# Fitting a minibinder to ferredoxin-thioredoxin reductase

How can a binder cover greasy side chains while satisfying the charged and polar groups beside them? This site on the catalytic chain of ferredoxin-thioredoxin reductase mixes hydrophobic residues with aspartates and exposed loop backbone, and any polar group that loses its water needs another partner.

Target sequence: MRKFSETYAKNTDTYFCADLSITAVVIEGLAKHKDELGAPLCPCRHYEDKKAEVAAAYWNCPCVPMRERKECHCMLFLTPENDFAGDKQEISAEEIRSTTNQYV

Starting minibinder, 82 residues: GPAERRRRIARLERNVGIMREVGKDILRANPGDTVEDVLAMLRALLRHNFRRLGLTRDPEFDPAAFEAEIMAFFDRELRKVQ

In silico complex, binder last:
Amino acid sequence: MRKFSETYAKNTDTYFCADLSITAVVIEGLAKHKDELGAPLCPCRHYEDKKAEVAAAYWNCPCVPMRERKECHCMLFLTPENDFAGDKQEISAEEIRSTTNQYV
Amino acid sequence: GPAERRRRIARLERNVGIMREVGKDILRANPGDTVEDVLAMLRALLRHNFRRLGLTRDPEFDPAAFEAEIMAFFDRELRKVQ
């Protein structure tokens, strides 16, 4: 999910959060859902039935709100004018690992 | 001036609502994360917002008072998820 997120941010002219710890957590959540459900269902929402939501595809990343309005509820893909946008479209595997250790 | 400060604070308040919901979502998705871990993320975002919105350049803006109040609000809201 890391490389997908970097590629999608660059292709849509969006940026990761000013705090990359949020970026790291969201990318890990997407990877977990892809492994467990077979699709990168948005990790930042509560679902009654995750398999039904995967089948509906509305919240599979990049979700319908993001594709239609550039509206990412996880703060993963932010337009440059968004108050939460950082200046990066890249995050290394080391930065993801290092950032999650910072919060332990 | 006062009108501009009022507009910037209103925008901050909207962003605080967004930060609250993102924080709750992170806790729901990551049961291993603590409220304290998420509060640290939200504090960093809040301080970024003070700078991004130009509030740190306003001598009548009290960042310590706003941070203390908003962080207490985040703490109360995030604990509802647990």

Every structure and binding outcome here is a computational prediction, not a measurement. Each variant is made from, and compared with, the incumbent, meaning the best design so far.

## 1. L45V

Problem: Binder Leu45 sits in helix 2. What happens when L45V shortens it?

Solution: The mutation is predicted to weaken binding. Leucine rests against target Ile22 and Phe84, which valine may struggle to reach. The variant cannot be placed reliably, so the starting design stays.

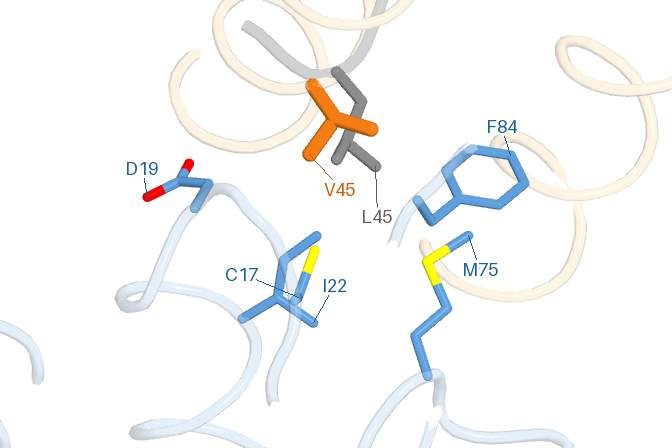
L45V near target Ile22 and Phe84, with the old side chain gray, the new one orange and target residues blue. In every panel, a dashed line is a polar contact in that particular model; the text counts only contacts that most of the models share.

## 2. L53H

Problem: How does L53H, a polar ring for a leucine in helix 2, fare?

Solution: It is predicted to weaken binding greatly, leaving no dependable pose. Binder Leu53 only grazes target Asp83, so its contacts do not explain a loss this large.

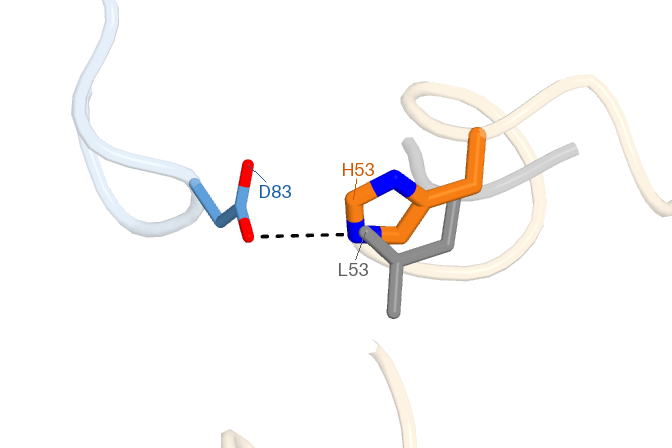
L53H beside target Asp83.

## 3. R11E+L53S

Problem: R11E+L53S reverses a charge in helix 1 and puts serine in helix 2. What follows?

Solution: Predicted binding weakens sharply, and the pose is uncertain. Binder Arg11 forms a salt bridge with target Asp83, which glutamate would probably repel, though either mutation could contribute.

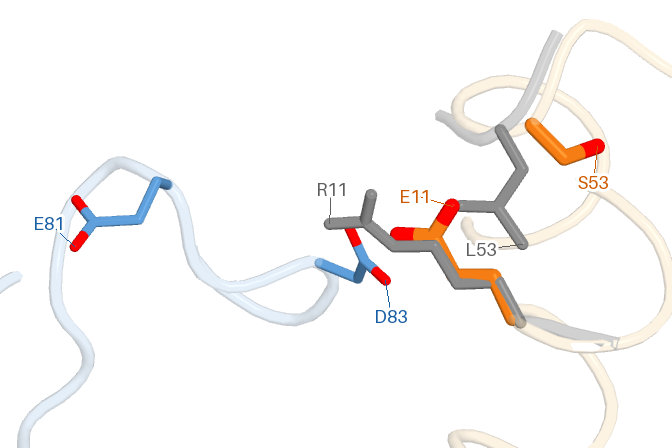
R11E+L53S laid onto the incumbent's pose, with target Glu81 and Asp83.

## 4. D37F+L45H

Problem: What do two new rings in helix 2, D37F+L45H, do?

Solution: Together they are predicted to weaken binding severely. In the incumbent, binder Asp37 meets target Tyr103, and binder Leu45 meets target Ile22 and Phe84. Histidine may be too polar for that greasy pair, but the variant has no trustworthy pose and neither mutation is isolated.

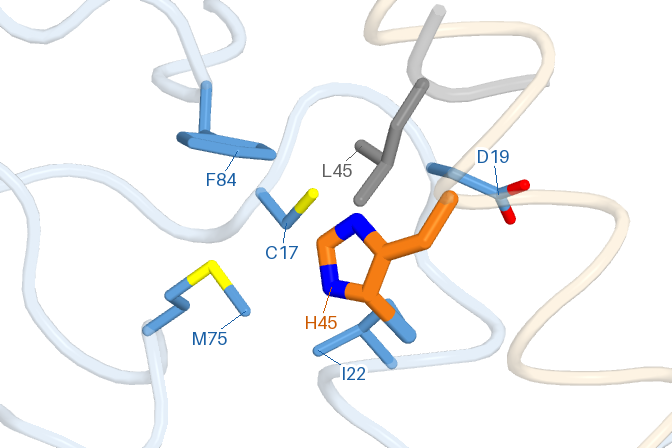
L45H among target Ile22, Met75 and Phe84.

## 5. R11L

Problem: R11L trades a charge in helix 1 for a hydrocarbon. How does binding respond?

Solution: It is predicted to weaken greatly. No reliable pose emerges, but leucine cannot form the salt bridge to target Asp83, which suggests that this pairing matters.

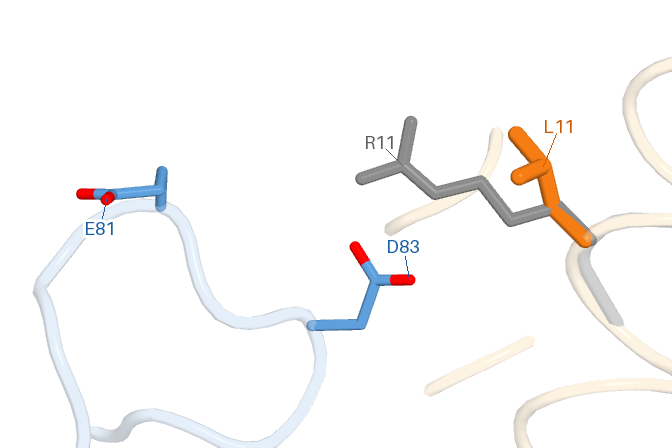
R11L laid onto the incumbent's pose, near target Glu81 and Asp83.

## 6. D37A

Problem: What comes of trimming a carboxylate from helix 2 with D37A?

Solution: This is predicted to strengthen binding, and the variant becomes the incumbent. Binder Asp37 lies against target Tyr103, whereas alanine makes no steady contact, and binder Met41 now reaches target Val25. Removing a charge may make this hydrophobic surface easier to cover.

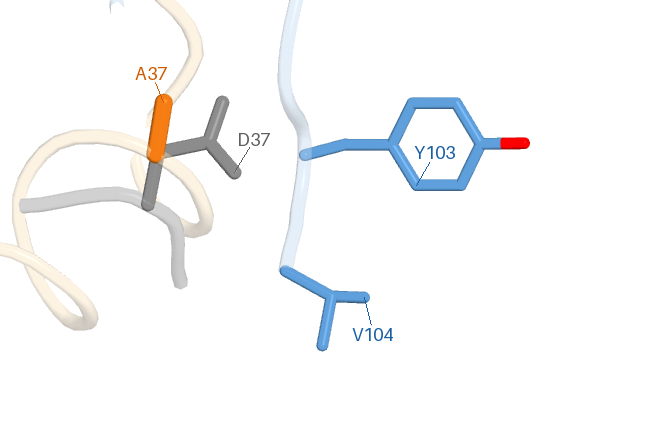
D37A with target Tyr103 and Val104.

## 7. I26V+L45S

Problem: I26V+L45S shrinks a side chain in each of the first two helices. What is the effect?

Solution: The pair is predicted to weaken binding greatly, with no clear placement. Binder Ile26 only brushes target Val25, while binder Leu45 now contacts target Asp19, Ile22 and Phe84. Losing leucine's hydrophobic bulk is the likelier cause, though unproven.

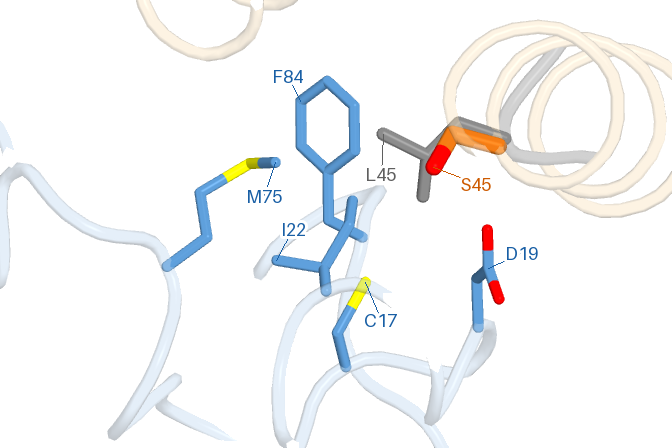
L45S facing target Asp19, Ile22 and Phe84.

## 8. A44S

Problem: What does adding a hydroxyl to helix 2 through A44S do?

Solution: Binding is predicted to strengthen, and A44S joins D37A in the incumbent. Serine keeps alanine's contact with target Asp19 and adds a hydrogen bond to it. That bond plausibly outweighs binder Leu45 losing touch with the same aspartate.

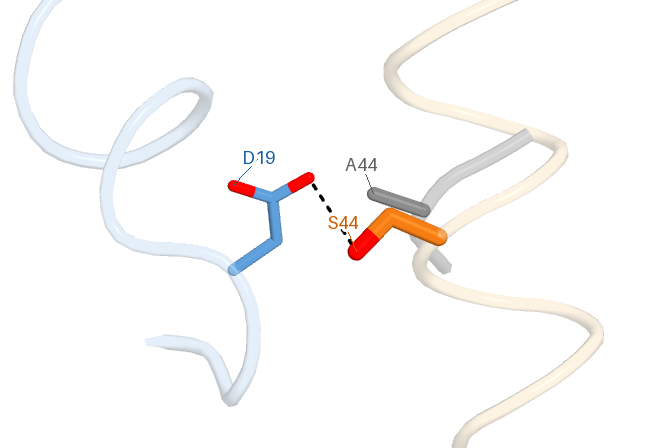
A44S beside target Asp19.

## 9. R11M+A29G

Problem: R11M+A29G places methionine and glycine in helix 1. How does it compare?

Solution: It is predicted to weaken binding sharply. Binder Met11 has no steady contact to replace the salt bridge to target Asp83. Glycine grazes target Pro43, where alanine also brushes target Cys44. The pose shifts, and binder Arg52 loses its hydrogen bond to the backbone of target Ala85.

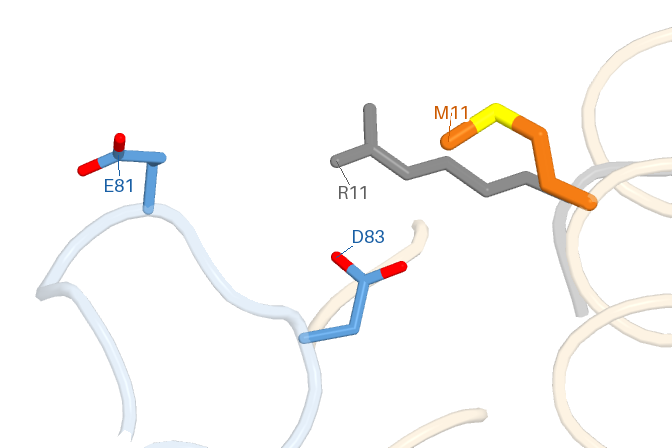
R11M near target Glu81 and Asp83.

## 10. D33W+M41R

Problem: What happens with D33W+M41R, a tryptophan in a binder loop and an arginine in helix 2?

Solution: Predicted binding is about unchanged, so the incumbent stays. Tryptophan keeps aspartate's contact with target Tyr103 and adds target Val25. Like methionine, arginine touches target Ser21 and Ile22, but it also forms a salt bridge with target Asp19 and a hydrogen bond to Tyr103. The cost of partly burying a charge may cancel these gains.

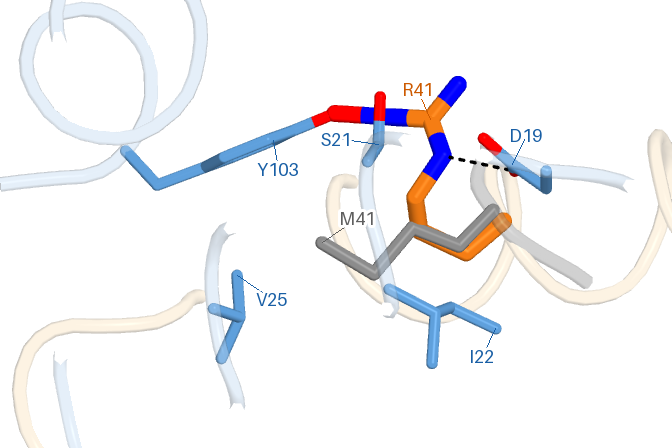
M41R among target Asp19, Ser21, Ile22 and Tyr103.

## 11. A29V+L53R

Problem: A29V+L53R adds bulk to helix 1 and positive charge to helix 2. What results?

Solution: The combination is predicted to weaken binding greatly. Binder Val29 firms up a faint contact with target Pro43, and binder Arg53 turns another into a salt bridge with target Asp83, so the contacts do not explain the loss. Every variant replacing binder Leu53 so far fares badly, perhaps because it supports the binder's fold.

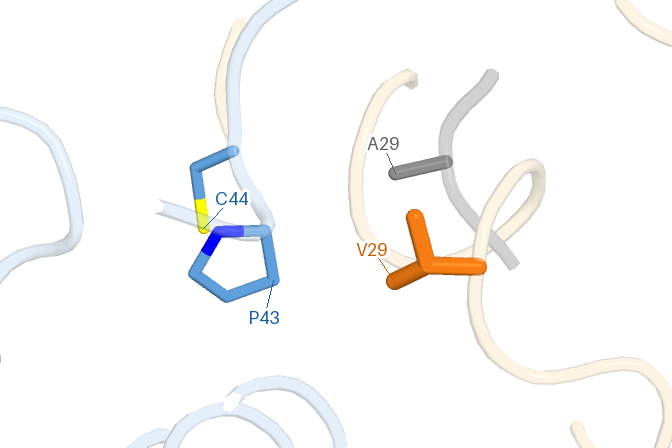
A29V beside target Pro43 and Cys44.

## 12. S44Q

Problem: How does S44Q, a longer polar side chain in helix 2, affect binding?

Solution: Glutamine is predicted to weaken it. It still touches target Asp19 but loses serine's hydrogen bond, probably because its donor sits too far from the helix.

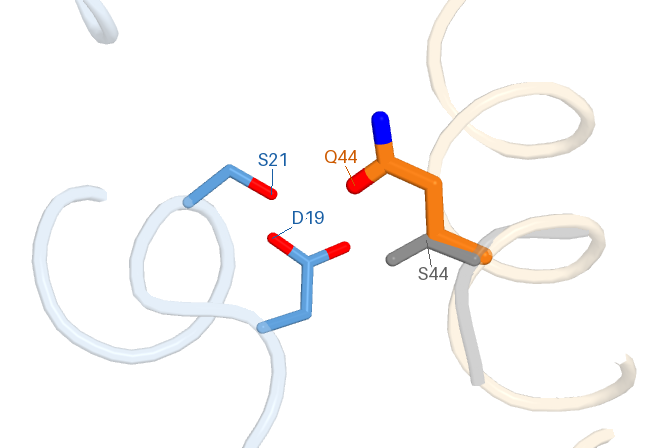
S44Q with target Asp19 and Ser21.

## 13. L45A

Problem: L45A puts a small, helix-friendly residue in helix 2. What happens?

Solution: Binding is predicted to weaken severely, and no pose is dependable. A methyl group presumably cannot fill leucine's space against target Ile22 and Phe84. The milder loss with mid-sized valine fits this reading.

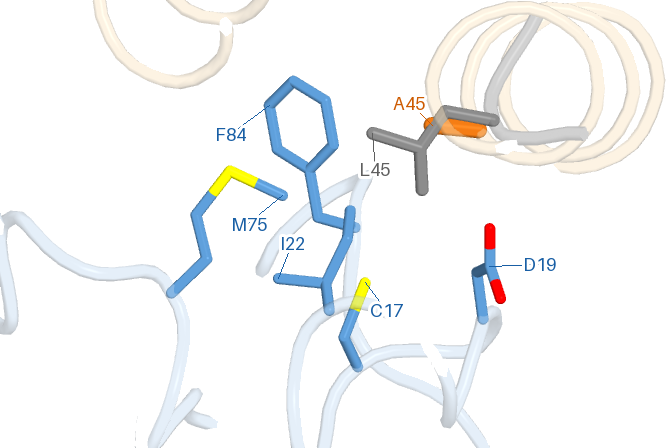
L45A opposite target Ile22 and Phe84.

## 14. R11V+I18K

Problem: What if R11V+I18K moves a positive charge along helix 1?

Solution: The move is predicted to weaken binding. Valine gives up the salt bridge and scarcely reaches target Asp83, while lysine keeps isoleucine's contact with target Phe84. Binder Met41 loses target Tyr103. Binder Arg52 gains a salt bridge to target Asp83, which may explain why the loss is milder than in other variants lacking binder Arg11.

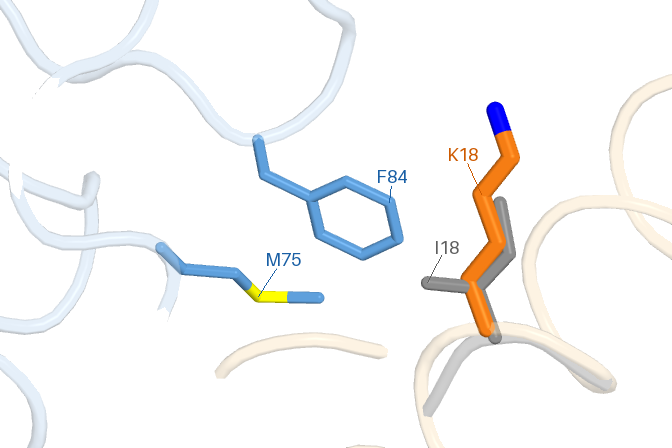
I18K near target Met75 and Phe84.

## 15. N15E+L53F

Problem: N15E+L53F brings an acid to helix 1 and an aromatic ring to helix 2. How does it fare?

Solution: It is predicted to weaken binding greatly, leaving the pose unresolved. Binder Asn15 touches target Phe84 and hydrogen-bonds to target Asp83, which glutamate could repel. Replacing binder Leu53 may also contribute.

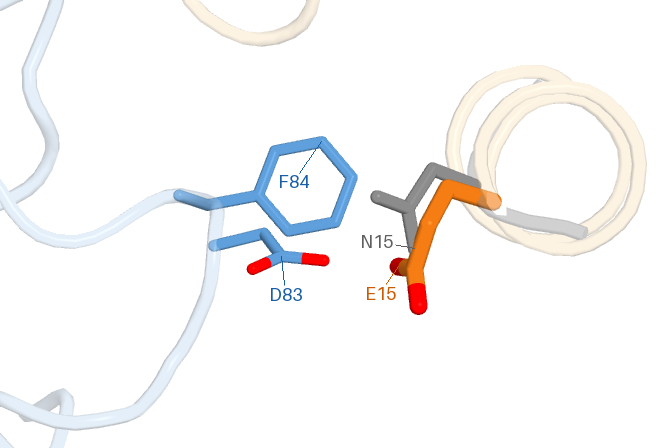
N15E laid onto the incumbent's pose, with target Asp83 and Phe84.

## 16. A29G

Problem: What does A29G in helix 1 do alone?

Solution: It is predicted to leave binding much the same, and is not kept. The faint contact with target Pro43 remains, and that with target Cys44 goes. This points to R11M as the main cause of the loss in variant 9.

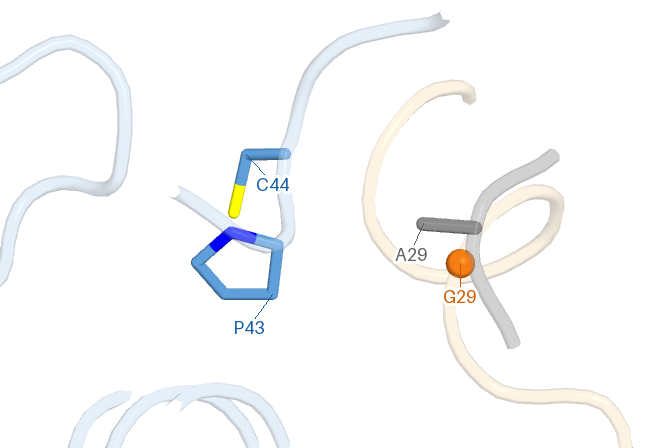
A29G next to target Pro43 and Cys44.

## 17. V22F+I70A

Problem: V22F+I70A enlarges a side chain in helix 1 and shrinks one in helix 3. What is the result?

Solution: The pair is predicted to strengthen binding greatly, and both mutations enter the incumbent. Valine touches only target Met75, whereas phenylalanine spans target Ile22, Cys74 and Met75. Binder Ile26 and Ala29 settle against target Cys44, with Ala29 also meeting target Arg45. Binder Ala37 and Met41 lose contact with target Tyr103 and Ser21, respectively.

The ring plausibly fills hydrophobic space that valine leaves open. Binder position 70 has no steady target contact either way, but an indirect effect cannot be excluded.

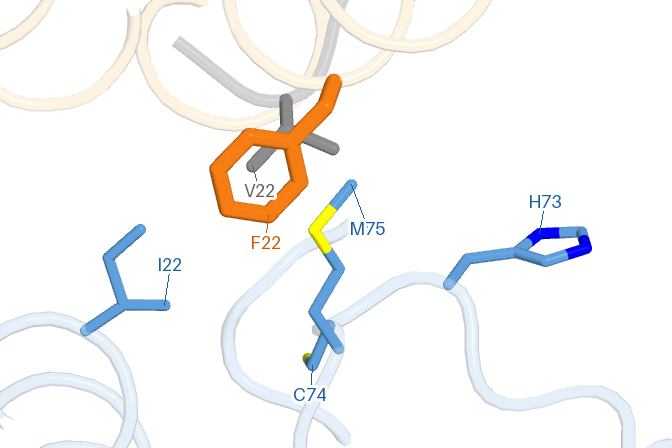
V22F among target Ile22, Cys74 and Met75.

## 18. D25P+A29R

Problem: How does helix 1 take proline and arginine in D25P+A29R?

Solution: These mutations are predicted to weaken binding. Proline contacts target Cys44 and Arg45, where aspartate only skims Cys44. Arginine exchanges alanine's contacts with that pair for target His33 and Pro43, hydrogen-bonding to the latter's backbone. Binder Ala37 regains target Tyr103, but binder Ile26 loses target Cys44, and binder Arg52 loses its salt bridge to target Asp83. Those losses, or proline straining the helix, may outweigh the gains.

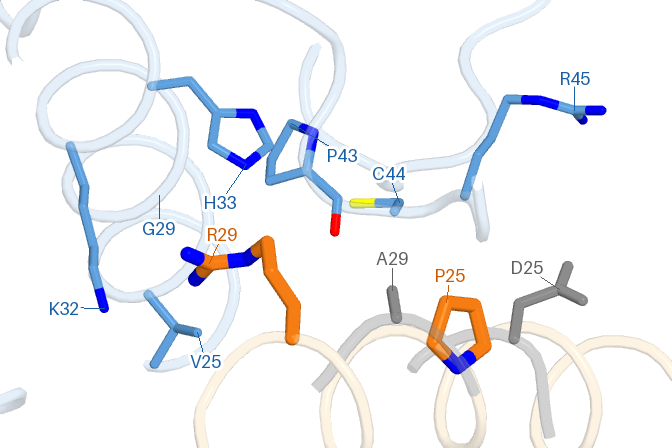
D25P+A29R with target His33, Pro43, Cys44 and Arg45.

## 19. I26L+D33L

Problem: What do leucines in helix 1 and the following loop, I26L+D33L, do?

Solution: They are predicted to strengthen binding, and both are kept. Binder Asp33 has no steady contact in the incumbent, but Leu33 lies against target Val25 and Tyr103. Binder Leu26 only brushes target Val25 and Cys44, loosening isoleucine's contact with the latter.

Binder Arg28 and Ala37 gain target His46 and Tyr103, respectively. Binder Asn30 gains a backbone hydrogen bond at target Pro43, while binder Arg52 loses one at target Ala85. Better hydrophobic coverage is a plausible explanation, though neither mutation is tested alone.

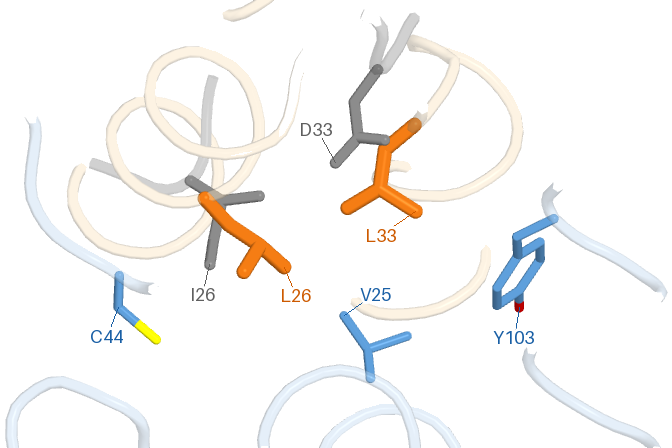
I26L+D33L with target Val25, Cys44 and Tyr103.

## The resulting design

Variant 19 is the overall best, carrying V22F+I26L+D33L+D37A+A44S+I70A. It is predicted to bind far more strongly than the start, with a confidently modelled interface.

Final sequence: GPAERRRRIARLERNVGIMREFGKDLLRANPGLTVEAVLAMLRSLLRHNFRRLGLTRDPEFDPAAFEAEAMAFFDRELRKVQ

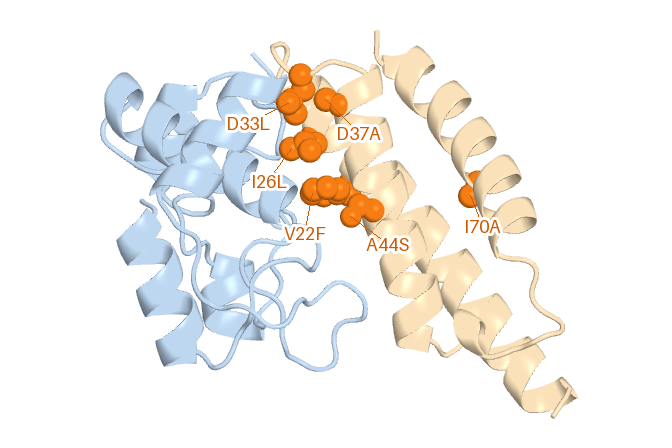
The final complex, with the target pale blue, the binder pale orange and side chains that differ from the start as orange spheres.

## What this target wants from a binder

The predictions favor a hydrophobic centre over target Ile22, Met75 and Phe84. Binder Leu45 outperforms smaller replacements, Ile18 and Met19 cover target Phe84, and binder Phe22 arrives, alongside I70A, with the largest gain. Near target Val25 and Tyr103, the favored binder is nonpolar, with Leu33, Ala37 and Met41.

Around this centre, the predictions favor well-placed polar partners. Binder Arg11, Asn15 and Arg52 engage target Asp83, while binder His48 and Arg52 hydrogen-bond to that loop's backbone. A short donor, binder Ser44, suits target Asp19.

They disfavor removing binder Arg11, shrinking Leu45, lengthening Ser44 to glutamine or replacing Leu53, despite its slight target contact. Acids facing target Asp83, polar residues at binder position 45 and proline in helix 1 also look risky, though that evidence comes only from paired mutations. Extra contacts alone do not ensure stronger predicted binding.